# A minibinder against the helical face of a PE family protein

The binder covered a long, mostly helical surface on a PE family protein from Acidimicrobiales. Leucines and isoleucines made up much of this surface, with glutamines and threonines among them and a short hydrophobic loop at one end. The starting design, a 69-residue minibinder, met it mainly with its first and third helices.

Target sequence, possibly one domain of the protein: MSSETSVVDTGGMPTASEYRHIATVLDDARHQLDTLAAQLRSLADGLVLSGPQRTAIDATTGVSLANIRAATVDLEQQAVEARHRATICDAYTAAYGRFLRSDEVDASPPQRPAPWVRYG

Starting binder: LAHLVWQIIITLLETVIEQLKKGPGDKDRLIRNLRRRLEAAKRKKANGGTDADASALLSQVGEDIDARN

A model of the two together, with the target as the first chain:
């Protein structure tokens, strides 16, 4: 794999390894948000308040937890896409390796994958 | 991400302080402590505080609350 990647024409786009690193960073960010959510729940539950004040604290905590949940869903989706892009890069690299080993006179190089729109 | 974390912390602290002021009981010490934490959170947000800084500040807030309980 690595010898073939040294001559593969990527056009400057991320490699499979770089896309997988991005996915790992996104997973780490999700774990940090999960930790934050647990801390916020614990703080809110530890307050000795009742009646309207408890209701207000719970409402604000609920909004904050919903925002964290929305962010973790988005990060999860981005990590899935990054790993999908890594797979596409792997397939291109393999196809390019087959092209380079081909003895066919009229062989054409494989078409480069489209860039990920988020980076484009 | 860090800006989301700090904004959530700031919003929660502001809400808790407001509700403690409205509620019954003598909570002046807790309110003073939480105001200090709120100002620290605002400084960390402005200075690019890390997730570790945020976790540490939340732990300090928890200790302030537990001392009141």
């Amino acid at each position: 794999m690595s010898s073939e990647t040294s001559v593969v024409d990527t056009g400057g786009m991320p490699t499979a390894s770089e896309y997988r690193h991005i996915a790992t960073v996104l997973d780490d960010a999700r774990h940090q948000l999960d930790t934050l959510a647990a801390q916020l729940r614990s703080l809110a539950d530890g307050l000795v308040l009742s009646g309207p004040q408890r209701t207000a604290i719970d409402a604000t905590t609920g909004v904050s937890l919903a925002n964290i949940r929305a962010a973790t869903v988005d990060l999860e989706q981005q990590a899935v896409e990054a790993r999908h892009r890594a797979t596409i890069c792997d397939a291109y690299t393999a196809a390019y390796g087959r092209f380079l080993r081909s003895d066919e006179v009229d062989a054409s190089p494989p078409q480069r994958p489209a860039p990920w729109v988020r980076y484009g | 991400l860090a800006h989301l974390v700090w904004q959530i912390i700031i919003t929660l602290l502001e809400t808790v302080i407001e509700q403690l002021k409205k509620g019954p009981g003598d909570k002046d010490r807790l309110i003073r402590n939480l105001r200090r934490r709120l100002e620290a959170a605002k400084r960390k947000k402005a200075n690019g505080g890390t997730d570790a800084d945020a976790s540490a500040l939340l732990s300090q807030v928890g200790e302030d609350i537990d001392a009141r309980n």

All structures and binding effects described here were predicted by computation, and none was measured in an experiment. Each candidate carried one edit to the incumbent, meaning the best design up to that point, and was compared with it.

## 1. Lysine in place of Gln19

Lysine replaced Gln19, which lay on the binder's first helix against target Gln53, Ala56 and Ile57. The candidate scored far below the starting design, which remained the incumbent. No reliable bound arrangement emerged, but a longer, charged side chain may have been hard to accommodate on this partly nonpolar patch.

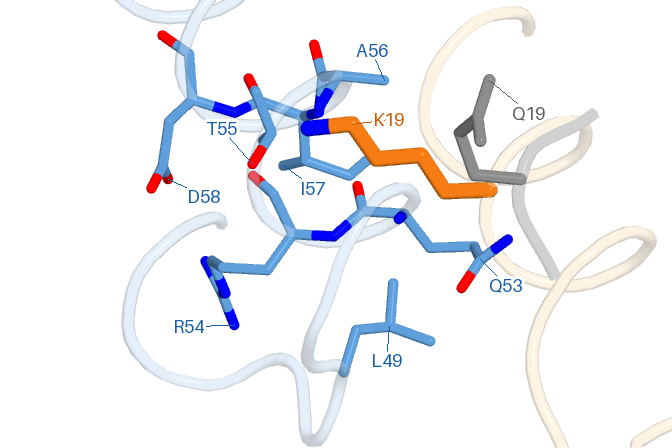
Lysine (orange) in place of binder Gln19 (gray), overlaid on the incumbent's pose, with target residues including Gln53, Ala56 and Ile57 in blue. Here and below, any dashes link polar atoms that lie close in one sampled model; the text goes by what most predictions agree on, which may be fewer bonds.

## 2. Phenylalanine in place of Leu20

The binder's Leu20, which touched Leu49 in the target's loop, became phenylalanine. This candidate was predicted to bind more weakly and was set aside. Its placement on the target was uncertain, though a rigid ring plausibly fitted the loop less well than a branched aliphatic side chain.

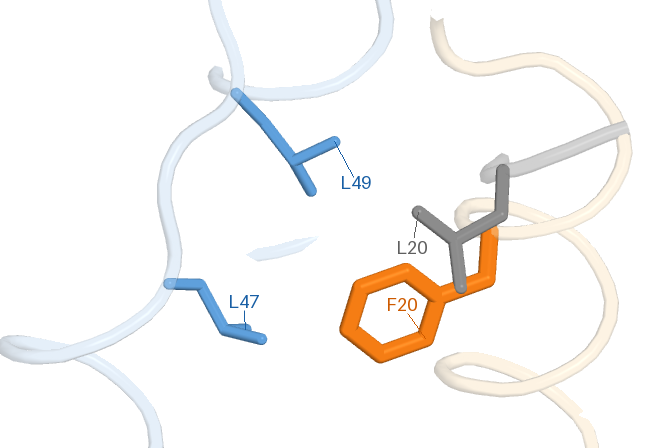
Phenylalanine in place of binder Leu20, with target Leu47 and Leu49.

## 3. Isoleucine in place of Leu58

On the binder's third helix, isoleucine replaced Leu58, which rested against target Gln39 and Leu43. The candidate scored about level with the incumbent and was not adopted. Isoleucine kept target Gln39 and traded Leu43 for Leu36, apparently an even exchange of hydrophobic neighbours.

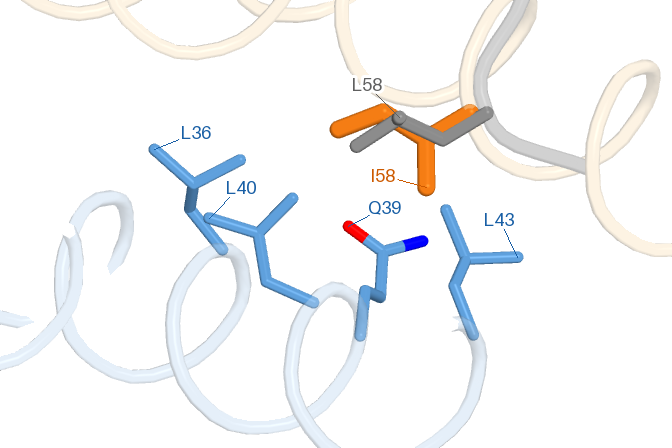
Isoleucine in place of binder Leu58, with target Leu36, Gln39, Leu40 and Leu43.

## 4. Phenylalanine in place of Gln19

This edit put an aromatic ring where binder Gln19 had met target Gln53, Ala56 and Ile57. The result was a far poorer predicted binder, and glutamine stayed. The complex could not be modelled with confidence. Since phenylalanine is neutral, charge alone could not explain the losses here, and size or shape probably mattered.

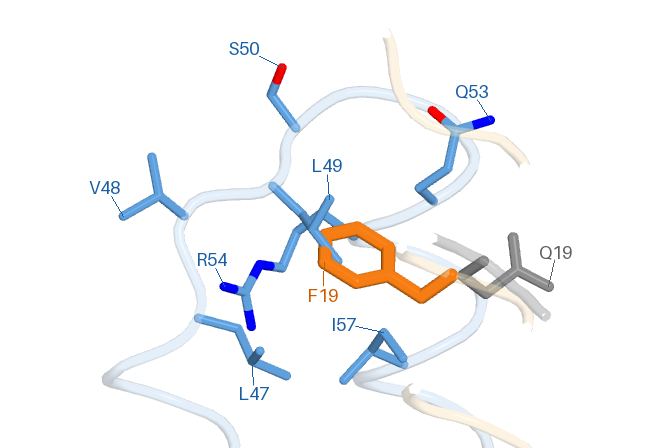
Phenylalanine in place of binder Gln19, overlaid on the incumbent's pose near target Leu49, Gln53 and Ile57.

## 5. Leucine in place of Asn69

Leucine replaced the binder's C-terminal Asn69, which hydrogen-bonded to the backbone of target Gly46 and touched Val48. The candidate scored below the incumbent and was dropped. It had no well-defined position on the target. Leucine's side chain cannot form hydrogen bonds, so the edit may have removed a polar tether.

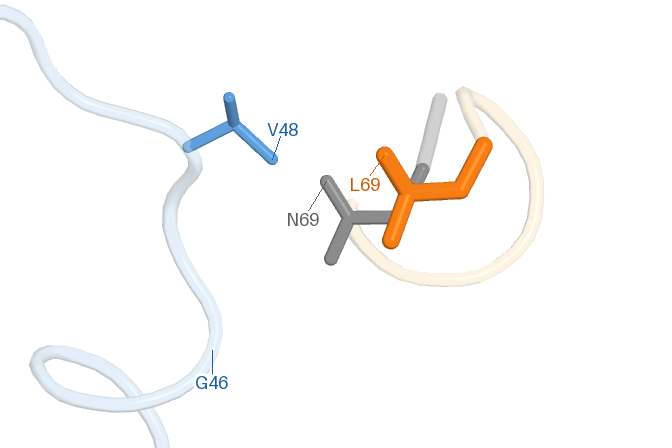
Leucine in place of binder Asn69, with target Gly46 and Val48.

## 6. Phenylalanine in place of Leu1

At the binder's N-terminus, phenylalanine replaced Leu1, a neighbour of target Ala29 and Leu33. Predicted binding was essentially unchanged, and leucine was kept. The ring lay against target Ala71 and Leu75 instead, suggesting that the terminus could move between nonpolar patches at little cost.

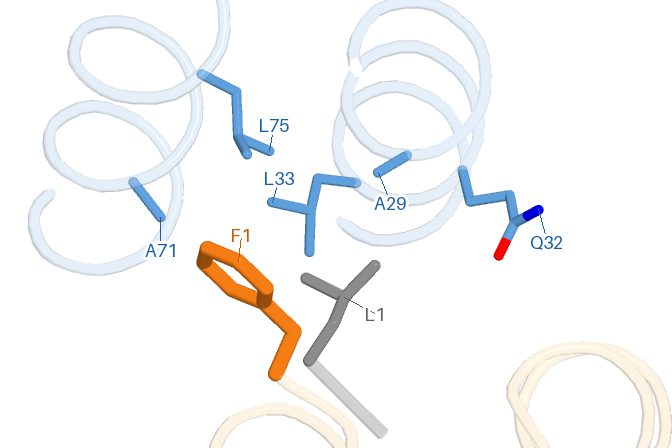
Phenylalanine in place of binder Leu1, with target Ala29, Leu33, Ala71 and Leu75.

## 7. Arginine in place of Gln19

Arginine took the place of binder Gln19 beside target Gln53, Ala56 and Ile57. The candidate was predicted to bind far more weakly and was discarded. Again, no dependable complex emerged. Lysine, phenylalanine and arginine are all larger than glutamine and all lack its amide, so the site probably had limited room, a preference for that neutral polar group, or both.

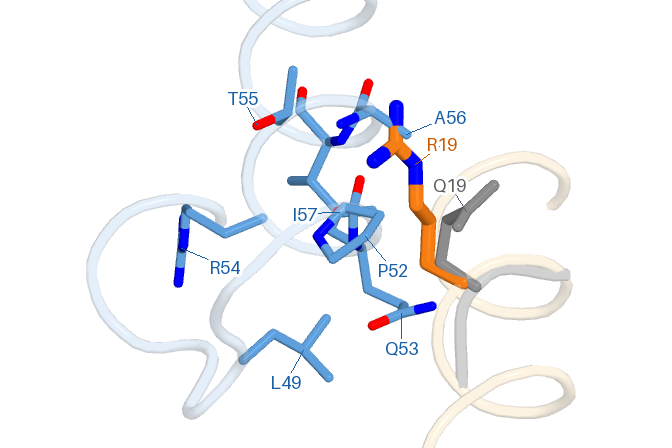
Arginine in place of binder Gln19, overlaid on the incumbent's pose near target Pro52, Gln53, Ala56 and Ile57.

## 8. Glutamine in place of Asp51

Asp51, on the binder's third helix, lay against target Gln32 and was changed to glutamine. This candidate scored above the starting design and became the incumbent. Glutamine touched the same target residue, so no new partner explained the gain. Removing a charge near target Leu33 and Leu36 may have lowered the cost of shielding this position from water.

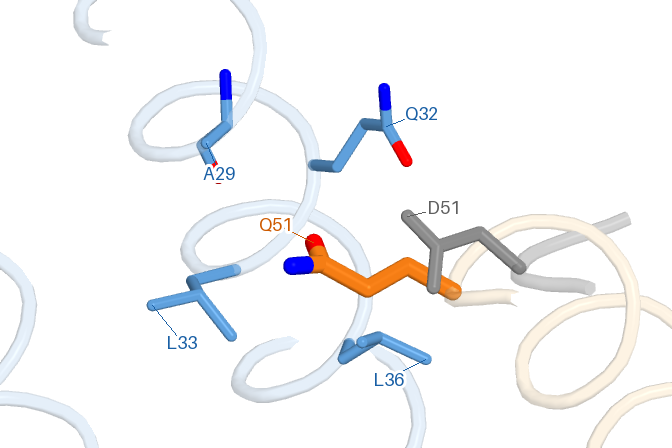
Glutamine in place of binder Asp51, with target Ala29, Gln32, Leu33 and Leu36.

## 9. Tryptophan in place of Leu58

Tryptophan replaced binder Leu58, which in the new incumbent contacted target Gln39, Leu40 and Leu43. A far poorer predicted binder resulted, and the edit was dropped. The candidate could not be placed reliably. With isoleucine tolerated here, the likely problem was an indole ring too bulky for a leucine-sized space.

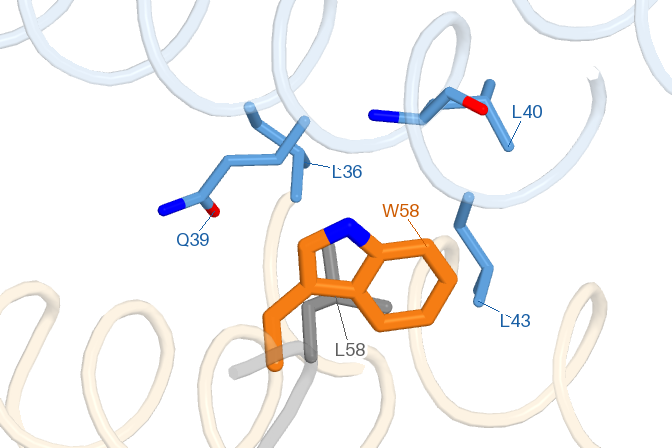
Tryptophan in place of binder Leu58, with target Leu36, Gln39, Leu40 and Leu43.

## 10. Methionine in place of Leu1

Binder Leu1, now resting on target Leu33, became methionine. The candidate scored about the same as the incumbent, which was retained. Methionine kept target Leu33 and also reached Ala71 and Leu75. Extra contacts may have been worth little at a chain end that was probably mobile.

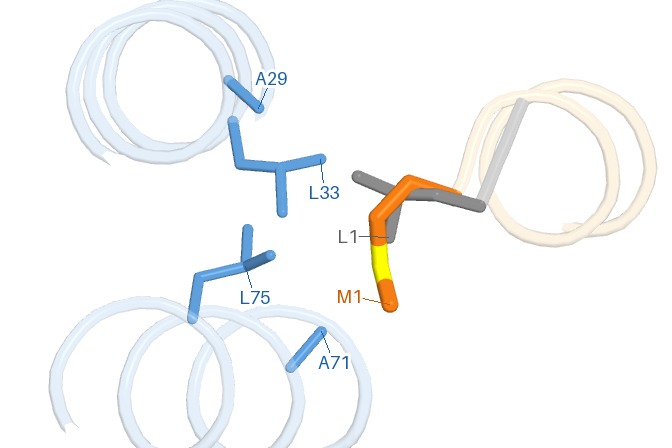
Methionine in place of binder Leu1, with target Ala29, Leu33, Ala71 and Leu75.

## 11. Tyrosine in place of Gly23

Tyrosine replaced Gly23, a binder loop residue that only grazed target Gln53. The candidate was predicted to bind more weakly, so glycine stayed. Tyrosine settled against target Gln53, and the backbone of binder Gln19 gained a hydrogen bond to that residue, but binder Leu20 lost contact with target Leu49. That loss, or reduced freedom in the loop backbone, may have outweighed the additions.

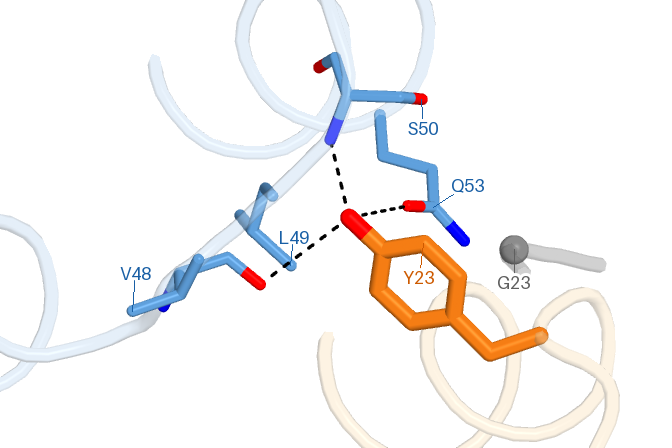
Tyrosine in place of binder Gly23, with target Val48, Leu49, Ser50 and Gln53.

## 12. Alanine in place of Leu20

This edit shortened binder Leu20, the partner of target Leu49, to alanine. The candidate scored below the incumbent and was not kept. Alanine made no consistent contact with the target. Together with the phenylalanine result, this suggested a need for leucine's reach without the bulk of a ring.

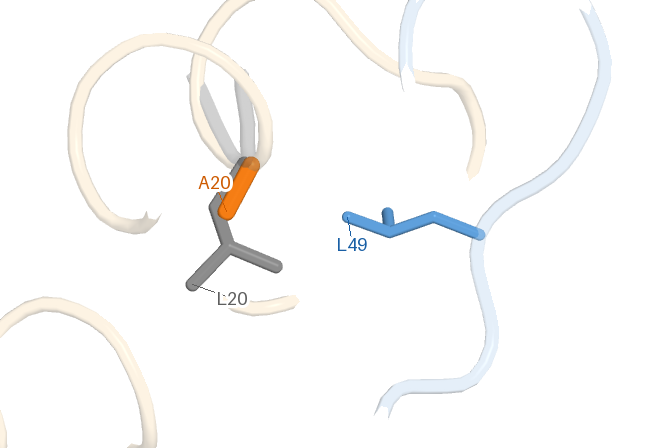
Alanine in place of binder Leu20, with target Leu49.

## 13. Alanine in place of Leu1

Alanine replaced binder Leu1, removing most of the side chain that lay on target Leu33. Predicted binding hardly moved, and the incumbent stood. Alanine only brushed target Leu33. Since phenylalanine and methionine had also made little difference, this side chain probably contributed little.

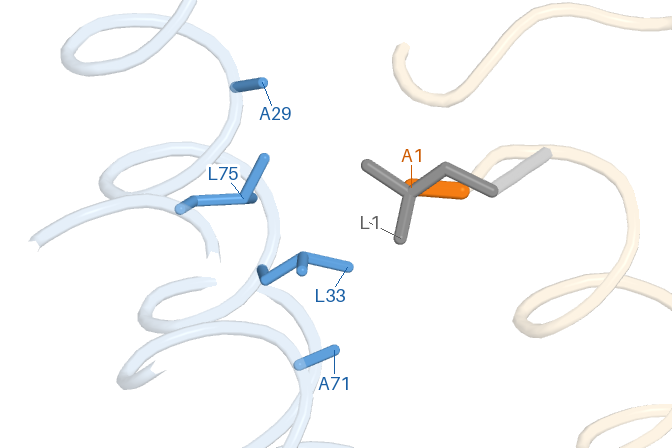
Alanine in place of binder Leu1, with target Ala29, Leu33, Ala71 and Leu75.

## 14. Lysine in place of Leu12

Midway along the binder's first helix, lysine replaced Leu12, which made only glancing contact with target Leu40, Thr60 and Thr61. The candidate scored far below the incumbent and was rejected. No trustworthy bound structure emerged. The position faced the middle of the covered surface, where lysine would probably have buried an unpaired charge.

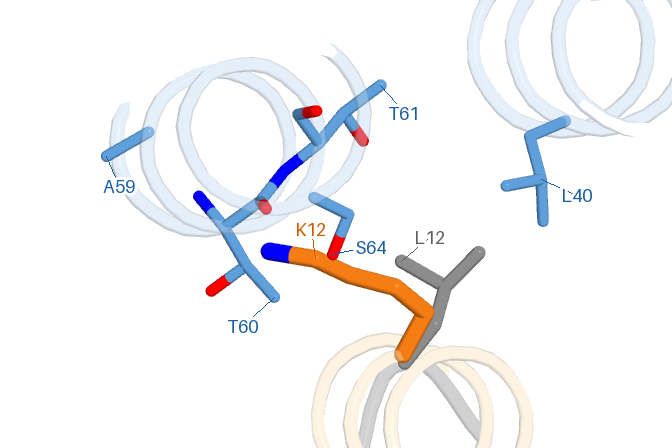
Lysine in place of binder Leu12, overlaid on the incumbent's pose near target Leu40, Thr60, Thr61 and Ser64.

## 15. Methionine in place of Ile65

Ile65, on the binder's third helix against target Leu43 and Leu47, became methionine. This was a poorer predicted binder, and isoleucine was retained. Methionine touched the same leucines, so the contacts did not explain the result. Its more flexible side chain may have cost more to hold in place.

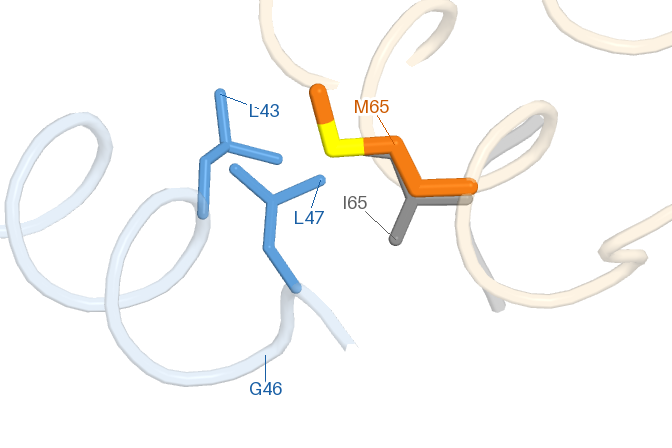
Methionine in place of binder Ile65, with target Leu43, Gly46 and Leu47.

## 16. Leucine in place of Val16

Leucine replaced Val16, which met target Leu47 and Ile57 from the binder's first helix. Weaker binding was predicted, and the edit was not carried forward. Leucine kept both partners, but binder Leu20 came away from target Leu49. The larger side chain may have propped this end of the helix off the target's loop.

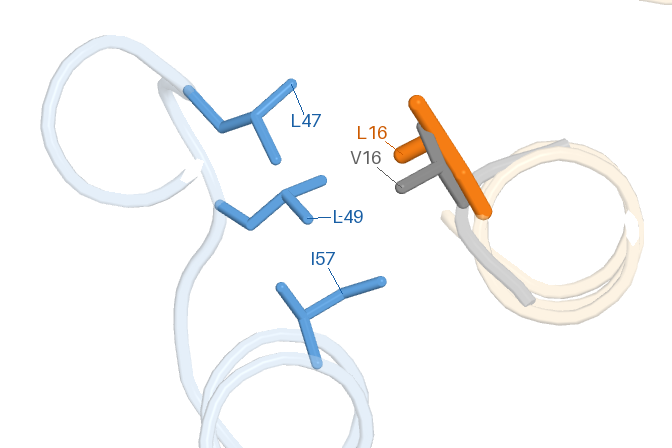
Leucine in place of binder Val16, with target Leu47, Leu49 and Ile57.

## 17. Leucine in place of Gln51

Binder Gln51, carried since candidate 8 and in contact with target Gln32, was changed to leucine. The candidate was predicted to bind more tightly and became the incumbent. Leucine kept target Gln32 and added Leu36, while binder Leu12 settled against target Thr60. The progression from aspartate through glutamine to leucine suggested that this site favored decreasing polarity.

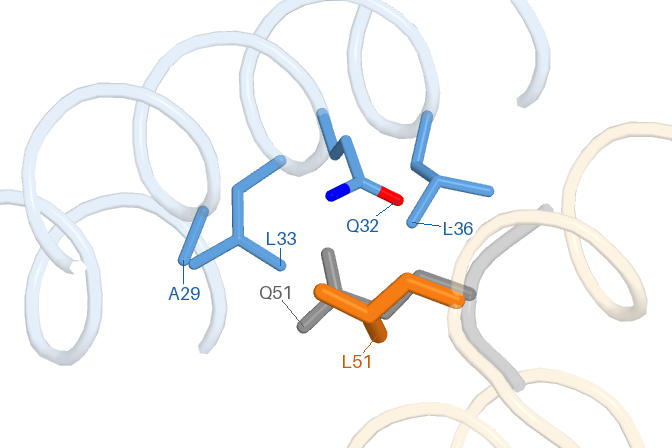
Leucine in place of binder Gln51, with target Ala29, Gln32, Leu33 and Leu36.

## 18. Tryptophan in place of Leu12

Tryptophan replaced binder Leu12, which now lay against target Thr60. The candidate scored above the incumbent and succeeded it. Tryptophan contacted target Leu40, Leu43, Ala44, Leu47, Thr60 and Thr61, and hydrogen-bonded to Thr61. Elsewhere, binder Val5, Ile8 and Leu58 lost their contacts with target Leu36, Ile68 and Leu40, respectively. The indole probably repaid those losses by filling a largely nonpolar hollow that leucine had left partly empty and that did not suit lysine's charge.

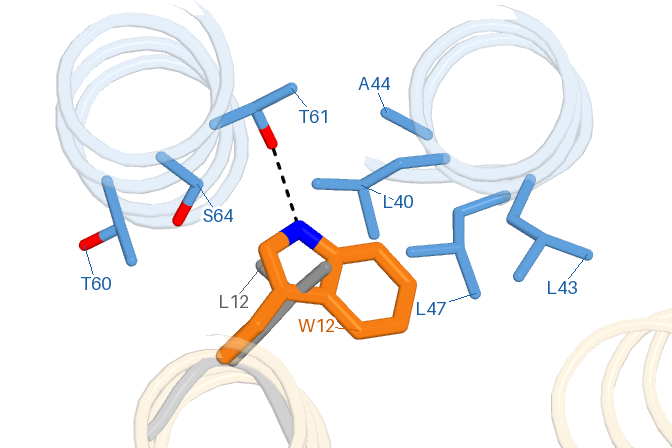
Tryptophan in place of binder Leu12, with target Leu40, Leu43, Ala44, Leu47, Thr60 and Thr61.

## The best design and what the target favored

Candidate 18 was the best overall. It scored far above the starting design, and its interface was predicted with confidence. It differed from the start only in having tryptophan in place of Leu12 and leucine in place of Asp51.

Final binder: LAHLVWQIIITWLETVIEQLKKGPGDKDRLIRNLRRRLEAAKRKKANGGTLADASALLSQVGEDIDARN

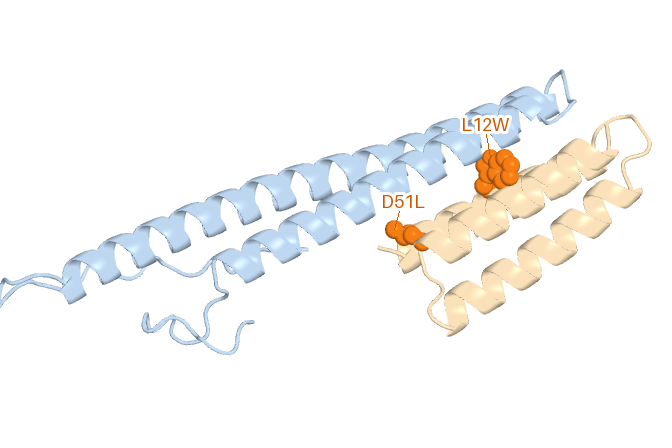
The final complex, with the target in pale blue, the binder in pale orange and the binder's edited Trp12 and Leu51 as orange spheres.

The predictions favored a large aromatic side chain at binder position 12, spanning the target's central leucines and hydrogen-bonding to its Thr61. At binder position 51 they favored leucine, which in the final complex lay against target Gln32, Leu33 and Leu36.

Around these positions, the predictions favored closely matched shapes. The binder's first helix did best with the compact Val16 against target Leu47 and Ile57, the neutral Gln19 against target Gln53, Ala56 and Ile57, and Leu20 reaching target Leu49. Its third helix did best with leucine or isoleucine at position 58 and with Ile65 against target Leu43 and Leu47. Binder position 1 accepted every side chain tried.

Polar contacts completed the modelled interface. Binder Ser55 and Ser59 hydrogen-bonded to target Gln39, the backbone of binder Ala52 to target Gln32, and binder Lys27 to the backbone of target Val48, although no edit tested their value. Asparagine was preferred to leucine at binder position 69, but its early contacts were absent from the final interface.

The predictions argued most strongly against lysine at binder position 12, larger replacements for Gln19 and tryptophan at position 58. They also disfavored aspartate at binder position 51, added bulk at positions 16, 20 and 23, and methionine at position 65. Every edit seen to separate binder Leu20 from target Leu49 scored below its incumbent, so the predictions favored filling the centre of the site while keeping that loop contact intact.